# Fitting an antibody to the strands of a Big-1 domain

A site made mostly of exposed β-strands poses an awkward chemical problem. On this Big-1 domain-containing protein from Desulforhabdus amnigena, a methionine and cysteines offer some nonpolar surface, but serines, threonines and an aspartate lie among them. An antibody Fv has to cover the greasy parts without stranding polar groups away from water. All structures and binding effects described here are computed, and none has been measured at the bench.

Target sequence: MMALDAGALPLSGTATFRRFSNGVNDVPIGAGVFNGGQVNFELPALSIIQVIVPLDSSTSPASETHVSGIAMSYQQKGKNYRAAATVTIGDAKGGSVSGATVHGMFSGATSDSVSGVTDGSGQITLNSSSTRQSGTWTFCVTDVVRAGWTYDQSANVKTCDSITTP

Starting Fv: VH: EVQLVESGPSLVKPSQTLSLTCSVTGDSVTSKIWNWIRKFPGNKLEFMGYIFPDGYVIYKPSLKSRISITRDTSKNQYFLQLNSVTAEDTATYYCARTVFISGEGIFAMDYWGQGTSVTVSS VL: DIQMTQTTSSLSASLGDGITISCRASQDISNYLNWYQQKPDGTVKLLIYYASKLQSGVPSRFSGSGSGTDYSLTISNLEQEDIATYFCQQMRNWLATFGGGTKLEIK

Predicted starting complex, target first:
């Protein structure tokens, strides 16, 4: 029993096996299904086995992230205002994505670049600097980073949101 | 009154690094989003990358392995380095400012430099 | 990447005419579409943002329209200064992409 490990390649689906031995070439000898990035096969004695792995883009989408929500709030302490943006990161199946670094930018009443990592519910709250000026903040997500995942900004429910203090 | 001026060599040899400077007046390189764009022969424009107020950078994925965007806040300048150039990197290079225009997350490149022509040739 | 297509590479028109330049996106960009003018001397200016919003200082004879995947720039009462190449740009996401440009010449 031998195993082919696909390593970091995003391969899925069915591999086919072809044998080359004893003056007989390109003989189909079986198929296997990837399980945990590996496929098992039998290696006949004195043989060379070609493992053909089709790329199957019709399977479940690769791990993807998108912004599924932004909730804005503000706090007032004395004459100072501060905005907060609670960002929710989801995947293509409606699940929450924890451990994603969210980069964002406040503009308007203040100008701030901020980042943080989503918690177990796929949320992070990012804060602006404080100001004595009443006004409007706009917050935009500028990037979402999770190793091995793809950020699909086109799937965002919203990328930006705003809040105005009284 | 915001002005951007590109500077650097007009001729670079293949396999070398292209290095360009954008000098900014009328605004701070730490207050907005600053980017590089190039225009190829045949008028095709290509976005290359952004540098954000905190120094975070987004690169076009196809360039990521050989591009670097940095800045010098004391000189109010930001820079492009493009490694391992080929003749296909021959273009006019522009720096530009990107801003959020309204509360709906609308952004645009509202000020552009004049462009600097770069030829990659032996 | 979101592909932006300007199928007309050049147009010729007379002073005082109106023209329309088309731009099509490969997917819905929800009006995150900007228009730029590049004059023959190389100068680039933002004209229109968010499909239809006029940038400060741009003459009102410029207008933008469209939605979804199909967008247009209209220039009425053409003037000599309107000789330029016009580019559309999507900014639905940070990976901005541009149309191939439409060169306007005035007879």
């Amino acid at each position: 029993m031998m195993a082919l490990d696909a390593g970091a390649l995003p391969l899925s689906g069915t591999a086919t096996f072809r044998r080359f031995s004893n003056g007989v070439n390109d003989v189909p000898i079986g198929a296997g299904v990837f399980n945990g990035g590996q496929v098992n096969f039998e290696l006949p004695a004195l043989s060379i086995i070609q493992v053909i792995v089709p790329l199957d883009s019709s399977t479940s989408p690769a791990s993807e992230t998108h912004v599924s929500g932004i909730a804005m709030s503000y706090q007032q302490k004395g004459k100072n205002y501060r905005a907060a943006a609670t960002v929710t990161i989801g995947d293509a199946k409606g699940g929450s994505v924890s451990g994603a670094t969210v980069h964002g930018m406040f503009s308007g009443a203040t100008s701030d670049s901020v980042s943080g990592v989503t918690d177990g519910s796929g949320q992070i709250t990012l804060n602006s600097s404080s100001t004595r000026q009443s006004g409007t903040w706009t917050f935009c997500v500028t990037d979402v980073v999770r190793a091995g995942w793809t950020y699909d900004q086109s799937a965002n429910v919203k990328t930006c949101d705003s809040i105005t203090t009284p | 009154e915001v002005q951007l001026v590109e500077s650097g060599p007009s001729l670079v040899k293949p396999s070398q690094t292209l290095s360009l400077t954008c000098s900014v007046t009328g605004d701070s390189v730490t207050s907005k989003i600053w980017n590089w764009i190039r225009k190829f022969p045949g008028n095709k424009l290509e976005f290359m990358g952004y540098i954000f107020p905190d120094g975070y950078v987004i690169y076009k994925p196809s360039l990521k392995s050989r591009i670097s965007i940095t800045r010098d806040t004391s000189k109010n300048q930001y820079f492009l380095q493009l490694n391992s150039v080929t003749a296909e990197d021959t273009a006019t290079y522009y720096c530009a400012r990107t801003v959020f225009i309204s509360g709906e997350g609308i952004f645009a490149m509202d000020y552009w430099g004049q462009g600097t022509s770069v030829t990659v040739s032996s | 990447d979101i592909q932006m297509t300007q199928t007309t590479s050049s147009l010729s028109a007379s002073l005082g005419d109106g023209i329309t330049i088309s731009c099509r996106a490969s997917q819905d960009i929800s009006n995150y579409l900007n228009w730029y003018q590049q004059k023959p001397d190389g100068t680039v200016k933002l004209l229109i943002y968010y499909a239809s919003k006029l940038q400060s200082g741009v003459p009102s004879r410029f207008s933008g329209s469209g939605s979804g995947t199909d967008y247009s720039l209209t220039i009425s009462n053409l003037e000599q200064e309107d000789i330029a190449t016009y580019f559309c740009q999507q900014m639905r996401n940070w990976l901005a992409t541009f149309g191939g440009g439409t060169k306007l010449e005035i007879k």

Numbering runs sequentially along each chain and follows no antibody convention. In the starting model, heavy CDR-H2 spans target H103, M105, S113, T142 and D143, while CDR-H1 also meets M105. CDR-H3 covers target M105, S107 and C140, and light CDR-L3 reaches target T142 and the helical residue Q153. Each design is compared with the parent sequence, meaning the best one up to that point.

## CDR-H1 and CDR-H3 on the strands

Heavy I33V + G103S is a better predicted binder than the starting Fv. In CDR-H1, valine keeps isoleucine's contact with target M105 despite being a carbon shorter. In CDR-H3, the glycine's backbone hydrogen bond to target S162 disappears, and the serine only grazes target T138, C160 and S162. These contacts do not explain the gain, and neither change can be credited alone. Both enter the parent sequence.

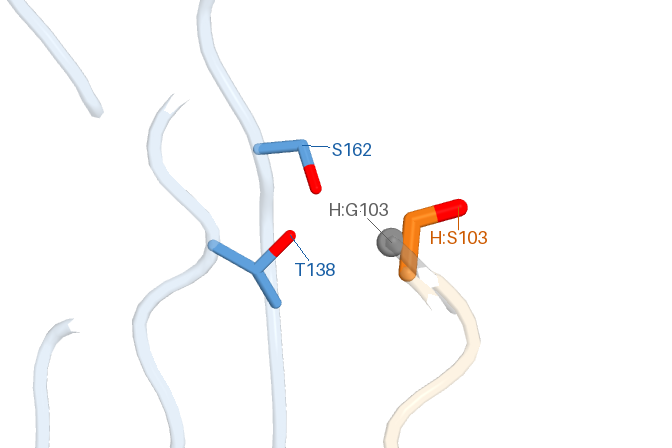
Heavy G103S is shown with the old residue in gray, the new side chain in orange, and target T138 and S162 in blue. Here and below, any dashes link polar atoms that lie close in one sampled model; the discussion ignores those that don't recur across predictions.

## Around CDR-H2

Heavy F52Y + I58F brings a large predicted loss. In the parent sequence, heavy F52 rests against target M105 and T142, and heavy I58 against target D143. With an added hydroxyl at one position and a bulky ring at the other, the Fv has no reliable placement on the target. Either change could be responsible, and neither is kept.

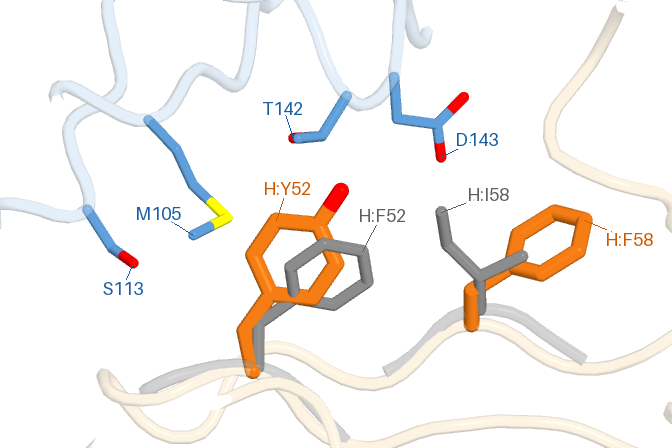
Heavy F52Y + I58F is laid onto the parent's pose beside target M105, S113, T142 and D143.

With heavy Y56Q, predicted binding is far weaker. The tyrosine lies against target H103 and D143 and hydrogen bonds to the aspartate, whereas the glutamine design yields no trustworthy complex. Glutamine can also donate a hydrogen bond, so the missing ingredient is probably the ring, which supplies a flat surface and holds its donor in place.

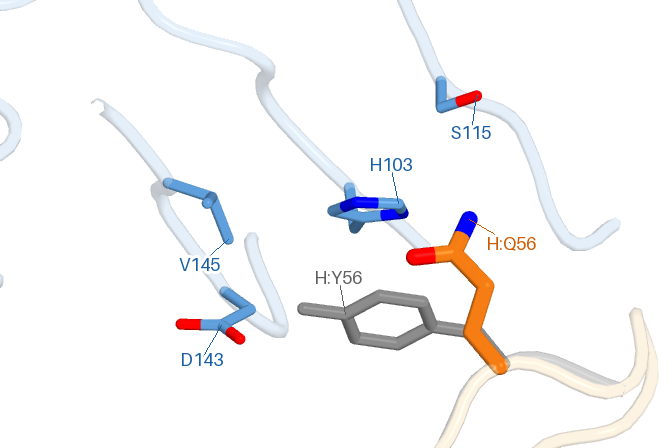
Heavy Y56Q is overlaid on the parent's pose with target H103, S115, D143 and V145.

Heavy D54Y scores far below the parent sequence. The aspartate sits against target S113, and replacing it leaves the binding arrangement uncertain. Tyrosine removes a charge and adds considerable bulk, so one plausible reading is that this part of the loop needs a short side chain.

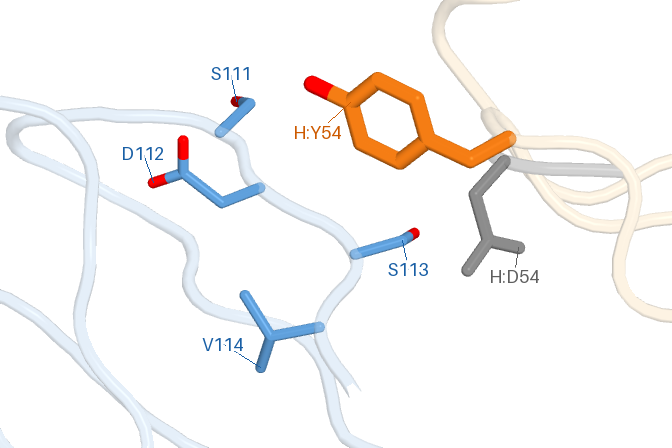
Heavy D54Y is placed on the parent's pose near target S111, D112, S113 and V114.

For heavy Y56S, the predicted effect is strongly negative. Serine retains a hydroxyl, but is probably too short to reach target D143 or cover target H103 as tyrosine does. No dependable pose emerges, which again suggests that a polar group without the ring is insufficient.

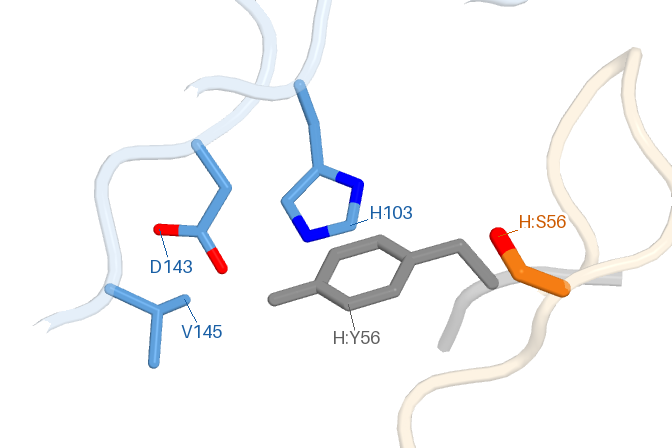
Heavy Y56S appears with target H103, D143 and V145.

Heavy F52M + G105E is a much poorer predicted binder. A flexible methionine replaces the ring on target M105 and T142, while in CDR-H3 a glutamate replaces a glycine that just brushes target C140 and C160. Losing a rigid packing surface could hurt, as could putting a charge beside nonpolar sulfur atoms. The modelled complex is too uncertain to separate these possibilities.

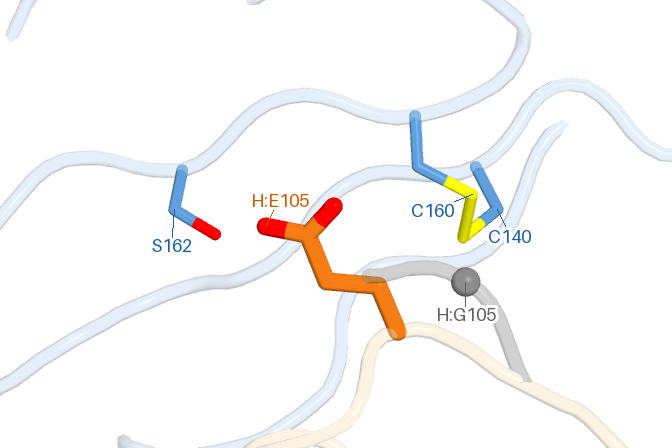
Heavy G105E is superimposed on the parent's pose next to target C140, C160 and S162.

Heavy D54E gives a large predicted loss. The charge is preserved, yet the defined contact with target S113 gives way to an unreliable pose. Since both glutamate and tyrosine fare badly, aspartate's short reach or particular geometry seems to matter, and negative charge alone is not enough.

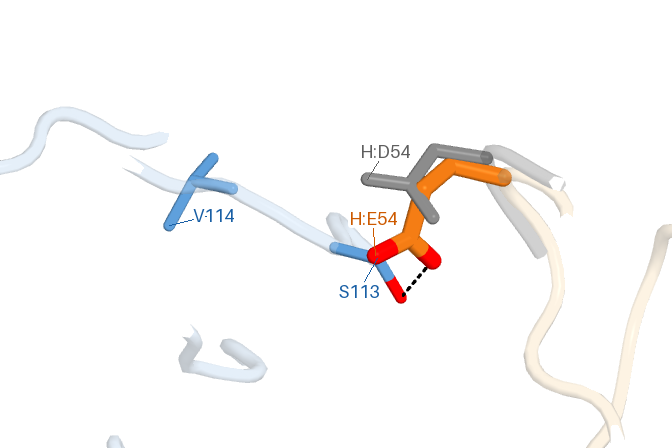
Heavy D54E is drawn beside target S113 and V114.

Heavy F52Y on its own makes predicted binding far weaker. Merely adding a hydroxyl to the ring that meets target M105 and T142 leaves the Fv without a convincing placement, perhaps because the hydroxyl finds neither room nor a partner. This change is enough to account for the loss with heavy F52Y + I58F, leaving the effect of I58F unknown. The parent sequence keeps its original CDR-H2.

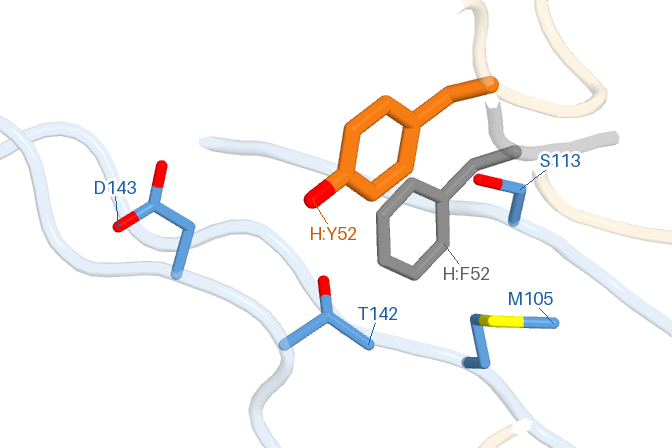
Heavy F52Y is seen among target M105, S113, T142 and D143.

## CDR-L3 and CDR-H3, from helix to strands

Heavy G105F + light W94V scores below the parent sequence. Where glycine only skims the cysteines, the new phenylalanine presses against target C140, Q153, T159 and C160, but heavy F107 loses its own contact with target C140. In CDR-L3, light W94 lies on target T142 and makes a backbone hydrogen bond to target Q153, while valine hardly reaches either. The added packing may simply displace useful contacts, although the two changes cannot be judged separately. Both are dropped.

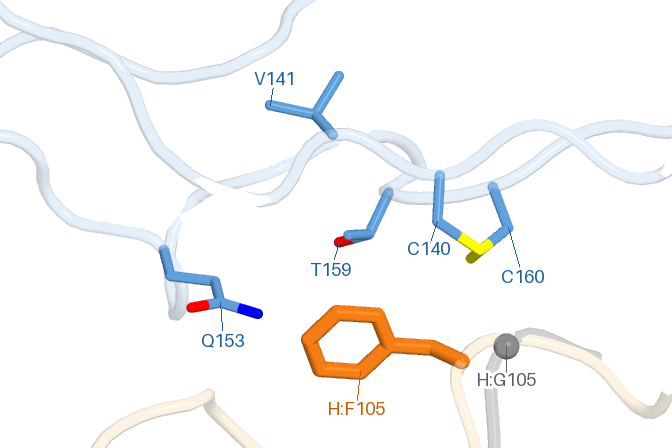
Heavy G105F is shown with target C140, V141, Q153, T159 and C160.

Light N93L produces a large predicted gain. Asparagine contacts target Q153, whereas leucine covers both Q153 and its helical neighbour S154. Next door, light W94 gains a hydrogen bond to the backbone of target V141. Polar residues have carbon surfaces too, and leucine may fit against these without the cost of stripping water from its own side chain, perhaps also settling the loop. The change joins the parent sequence.

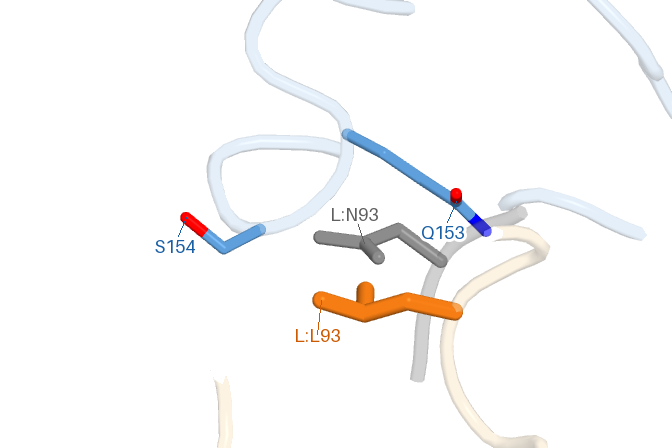
Light N93L is pictured beside target Q153 and S154.

Heavy F100V leaves predicted binding essentially unchanged. In CDR-H3, phenylalanine contacts target S107 and C140, and valine keeps S107 while exchanging C140 for T138. Elsewhere, heavy F107 picks up target C160 and light W94 picks up target M105, which heavy P53 lets go. These shifts appear to offset one another, and the parent sequence retains phenylalanine.

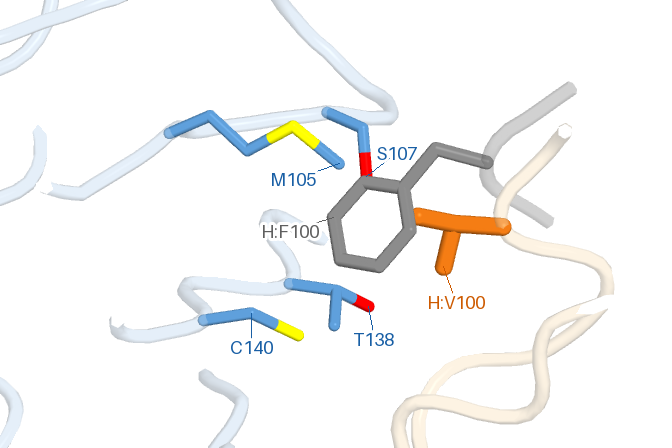
Heavy F100V appears among target M105, S107, T138 and C140.

## The aromatic positions of CDR-H2 and CDR-L3

The predicted effect of heavy F52H + light L93N is strongly negative. It removes both the phenyl ring on target M105 and T142 and the leucine on target Q153 and S154, and no reliable complex remains. Reverting the leucine gives up an established predicted gain, but the earlier parent holds a defined pose with that same asparagine. The loss of the pose therefore points to histidine, whose polar ring probably suits the methionine poorly.

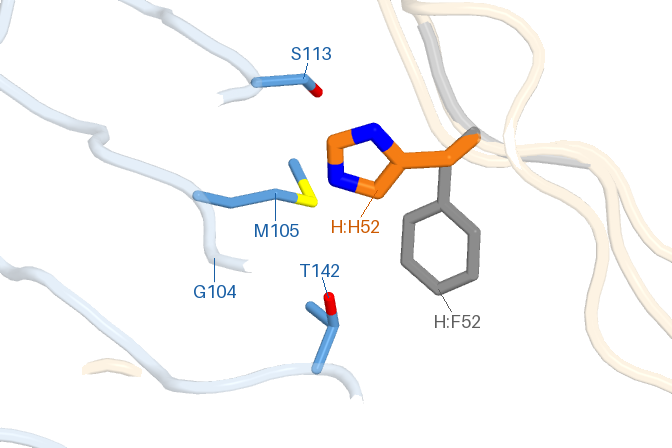
Heavy F52H is laid onto the parent's pose with target G104, M105, S113 and T142.

Heavy Y56Q, now made alongside light L93, is again a far poorer predicted binder. Without the tyrosine's packing against target H103 and D143 and its hydrogen bond to D143, the placement becomes doubtful. The improvement at the helix evidently cannot make up for this loss on the strands, so tyrosine stays.

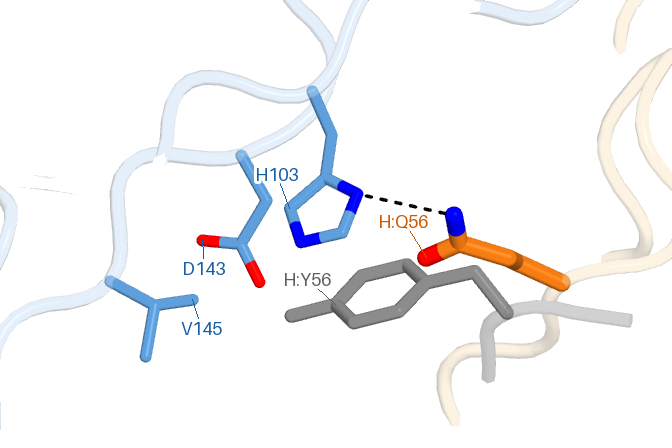
Heavy Y56Q is drawn with target H103, D143 and V145.

With light W94I, predicted binding is stronger. Isoleucine gives up tryptophan's hydrogen bond to the target V141 backbone and its contact with target T142, keeping the backbone hydrogen bond to target Q153. The new contacts are in CDR-H3, where heavy F100 gains packing against target F106 and a backbone hydrogen bond to target S107, and heavy F107 meets target M105. The smaller residue may let that loop sit more closely on the strands. This change is carried into the parent sequence.

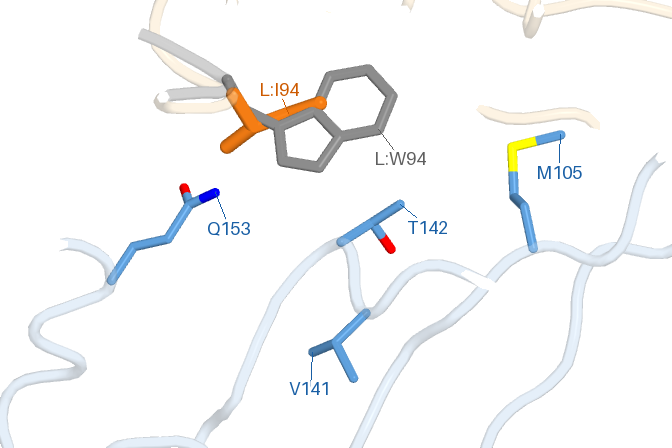
Light W94I is shown near target M105, V141, T142 and Q153.

Light I94F scores far below its parent. Phenylalanine regains contact with target T142 and preserves the backbone hydrogen bond to target Q153, so the local contacts do not explain the drop. Both aromatic residues tried here score below isoleucine, which suggests, without proving it, that a ring hinders the fit of neighbouring loops. Isoleucine stays.

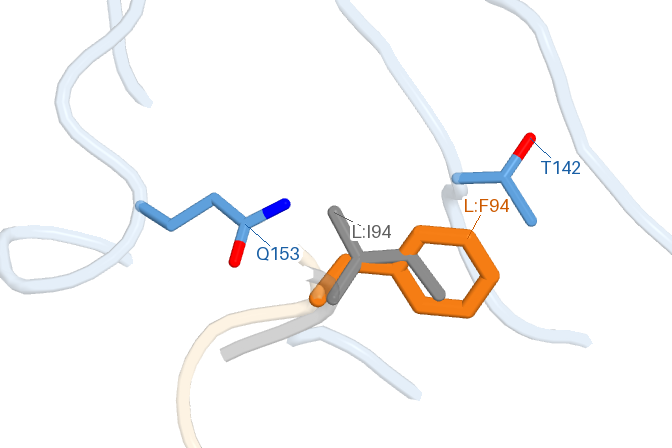
Light I94F is seen beside target T142 and Q153.

## The assembled interface

The best design overall carries heavy I33V + G103S and light N93L + W94I. It is a far better predicted binder than the starting Fv, and its interface is modelled with confidence.

Final Fv: VH: EVQLVESGPSLVKPSQTLSLTCSVTGDSVTSKVWNWIRKFPGNKLEFMGYIFPDGYVIYKPSLKSRISITRDTSKNQYFLQLNSVTAEDTATYYCARTVFISSEGIFAMDYWGQGTSVTVSS VL: DIQMTQTTSSLSASLGDGITISCRASQDISNYLNWYQQKPDGTVKLLIYYASKLQSGVPSRFSGSGSGTDYSLTISNLEQEDIATYFCQQMRLILATFGGGTKLEIK

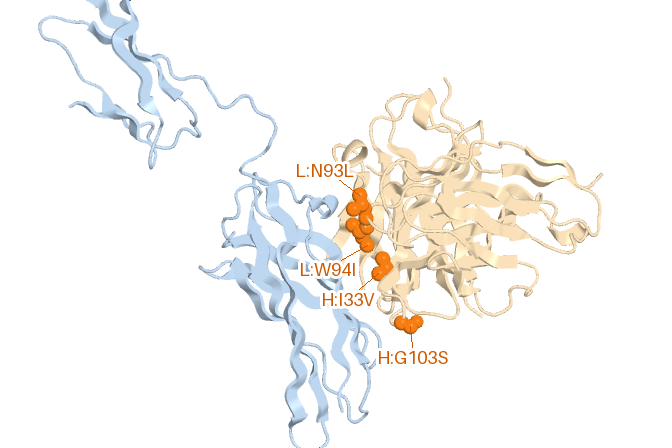
The whole final complex has the target in pale blue, the binder in pale orange, and the side chains that differ from the start as orange spheres.

On the strands, the predictions favor an intact CDR-H2: a plain phenyl ring at heavy 52 against target M105 and T142, a short aspartate at heavy 54 beside target S113, and a tyrosine at heavy 56 to cover target H103 and hydrogen bond to D143. Heavy V33, P53 and F107 complete the nonpolar cover over target M105, while heavy S102 hydrogen bonds to target T138 and the S107 backbone. Heavy 100 is more forgiving, accepting either phenylalanine or valine where they are compared, and heavy V33 and S103 are supported only as a pair.

At the helix, the predictions favor branched aliphatic residues, with leucine at light 93 against target Q153 and S154, and isoleucine at light 94 keeping its backbone hydrogen bond to target Q153. They argue against polar rings at heavy 52, longer side chains at heavy 54, removing the ring at heavy 56, and aromatic residues at light 94.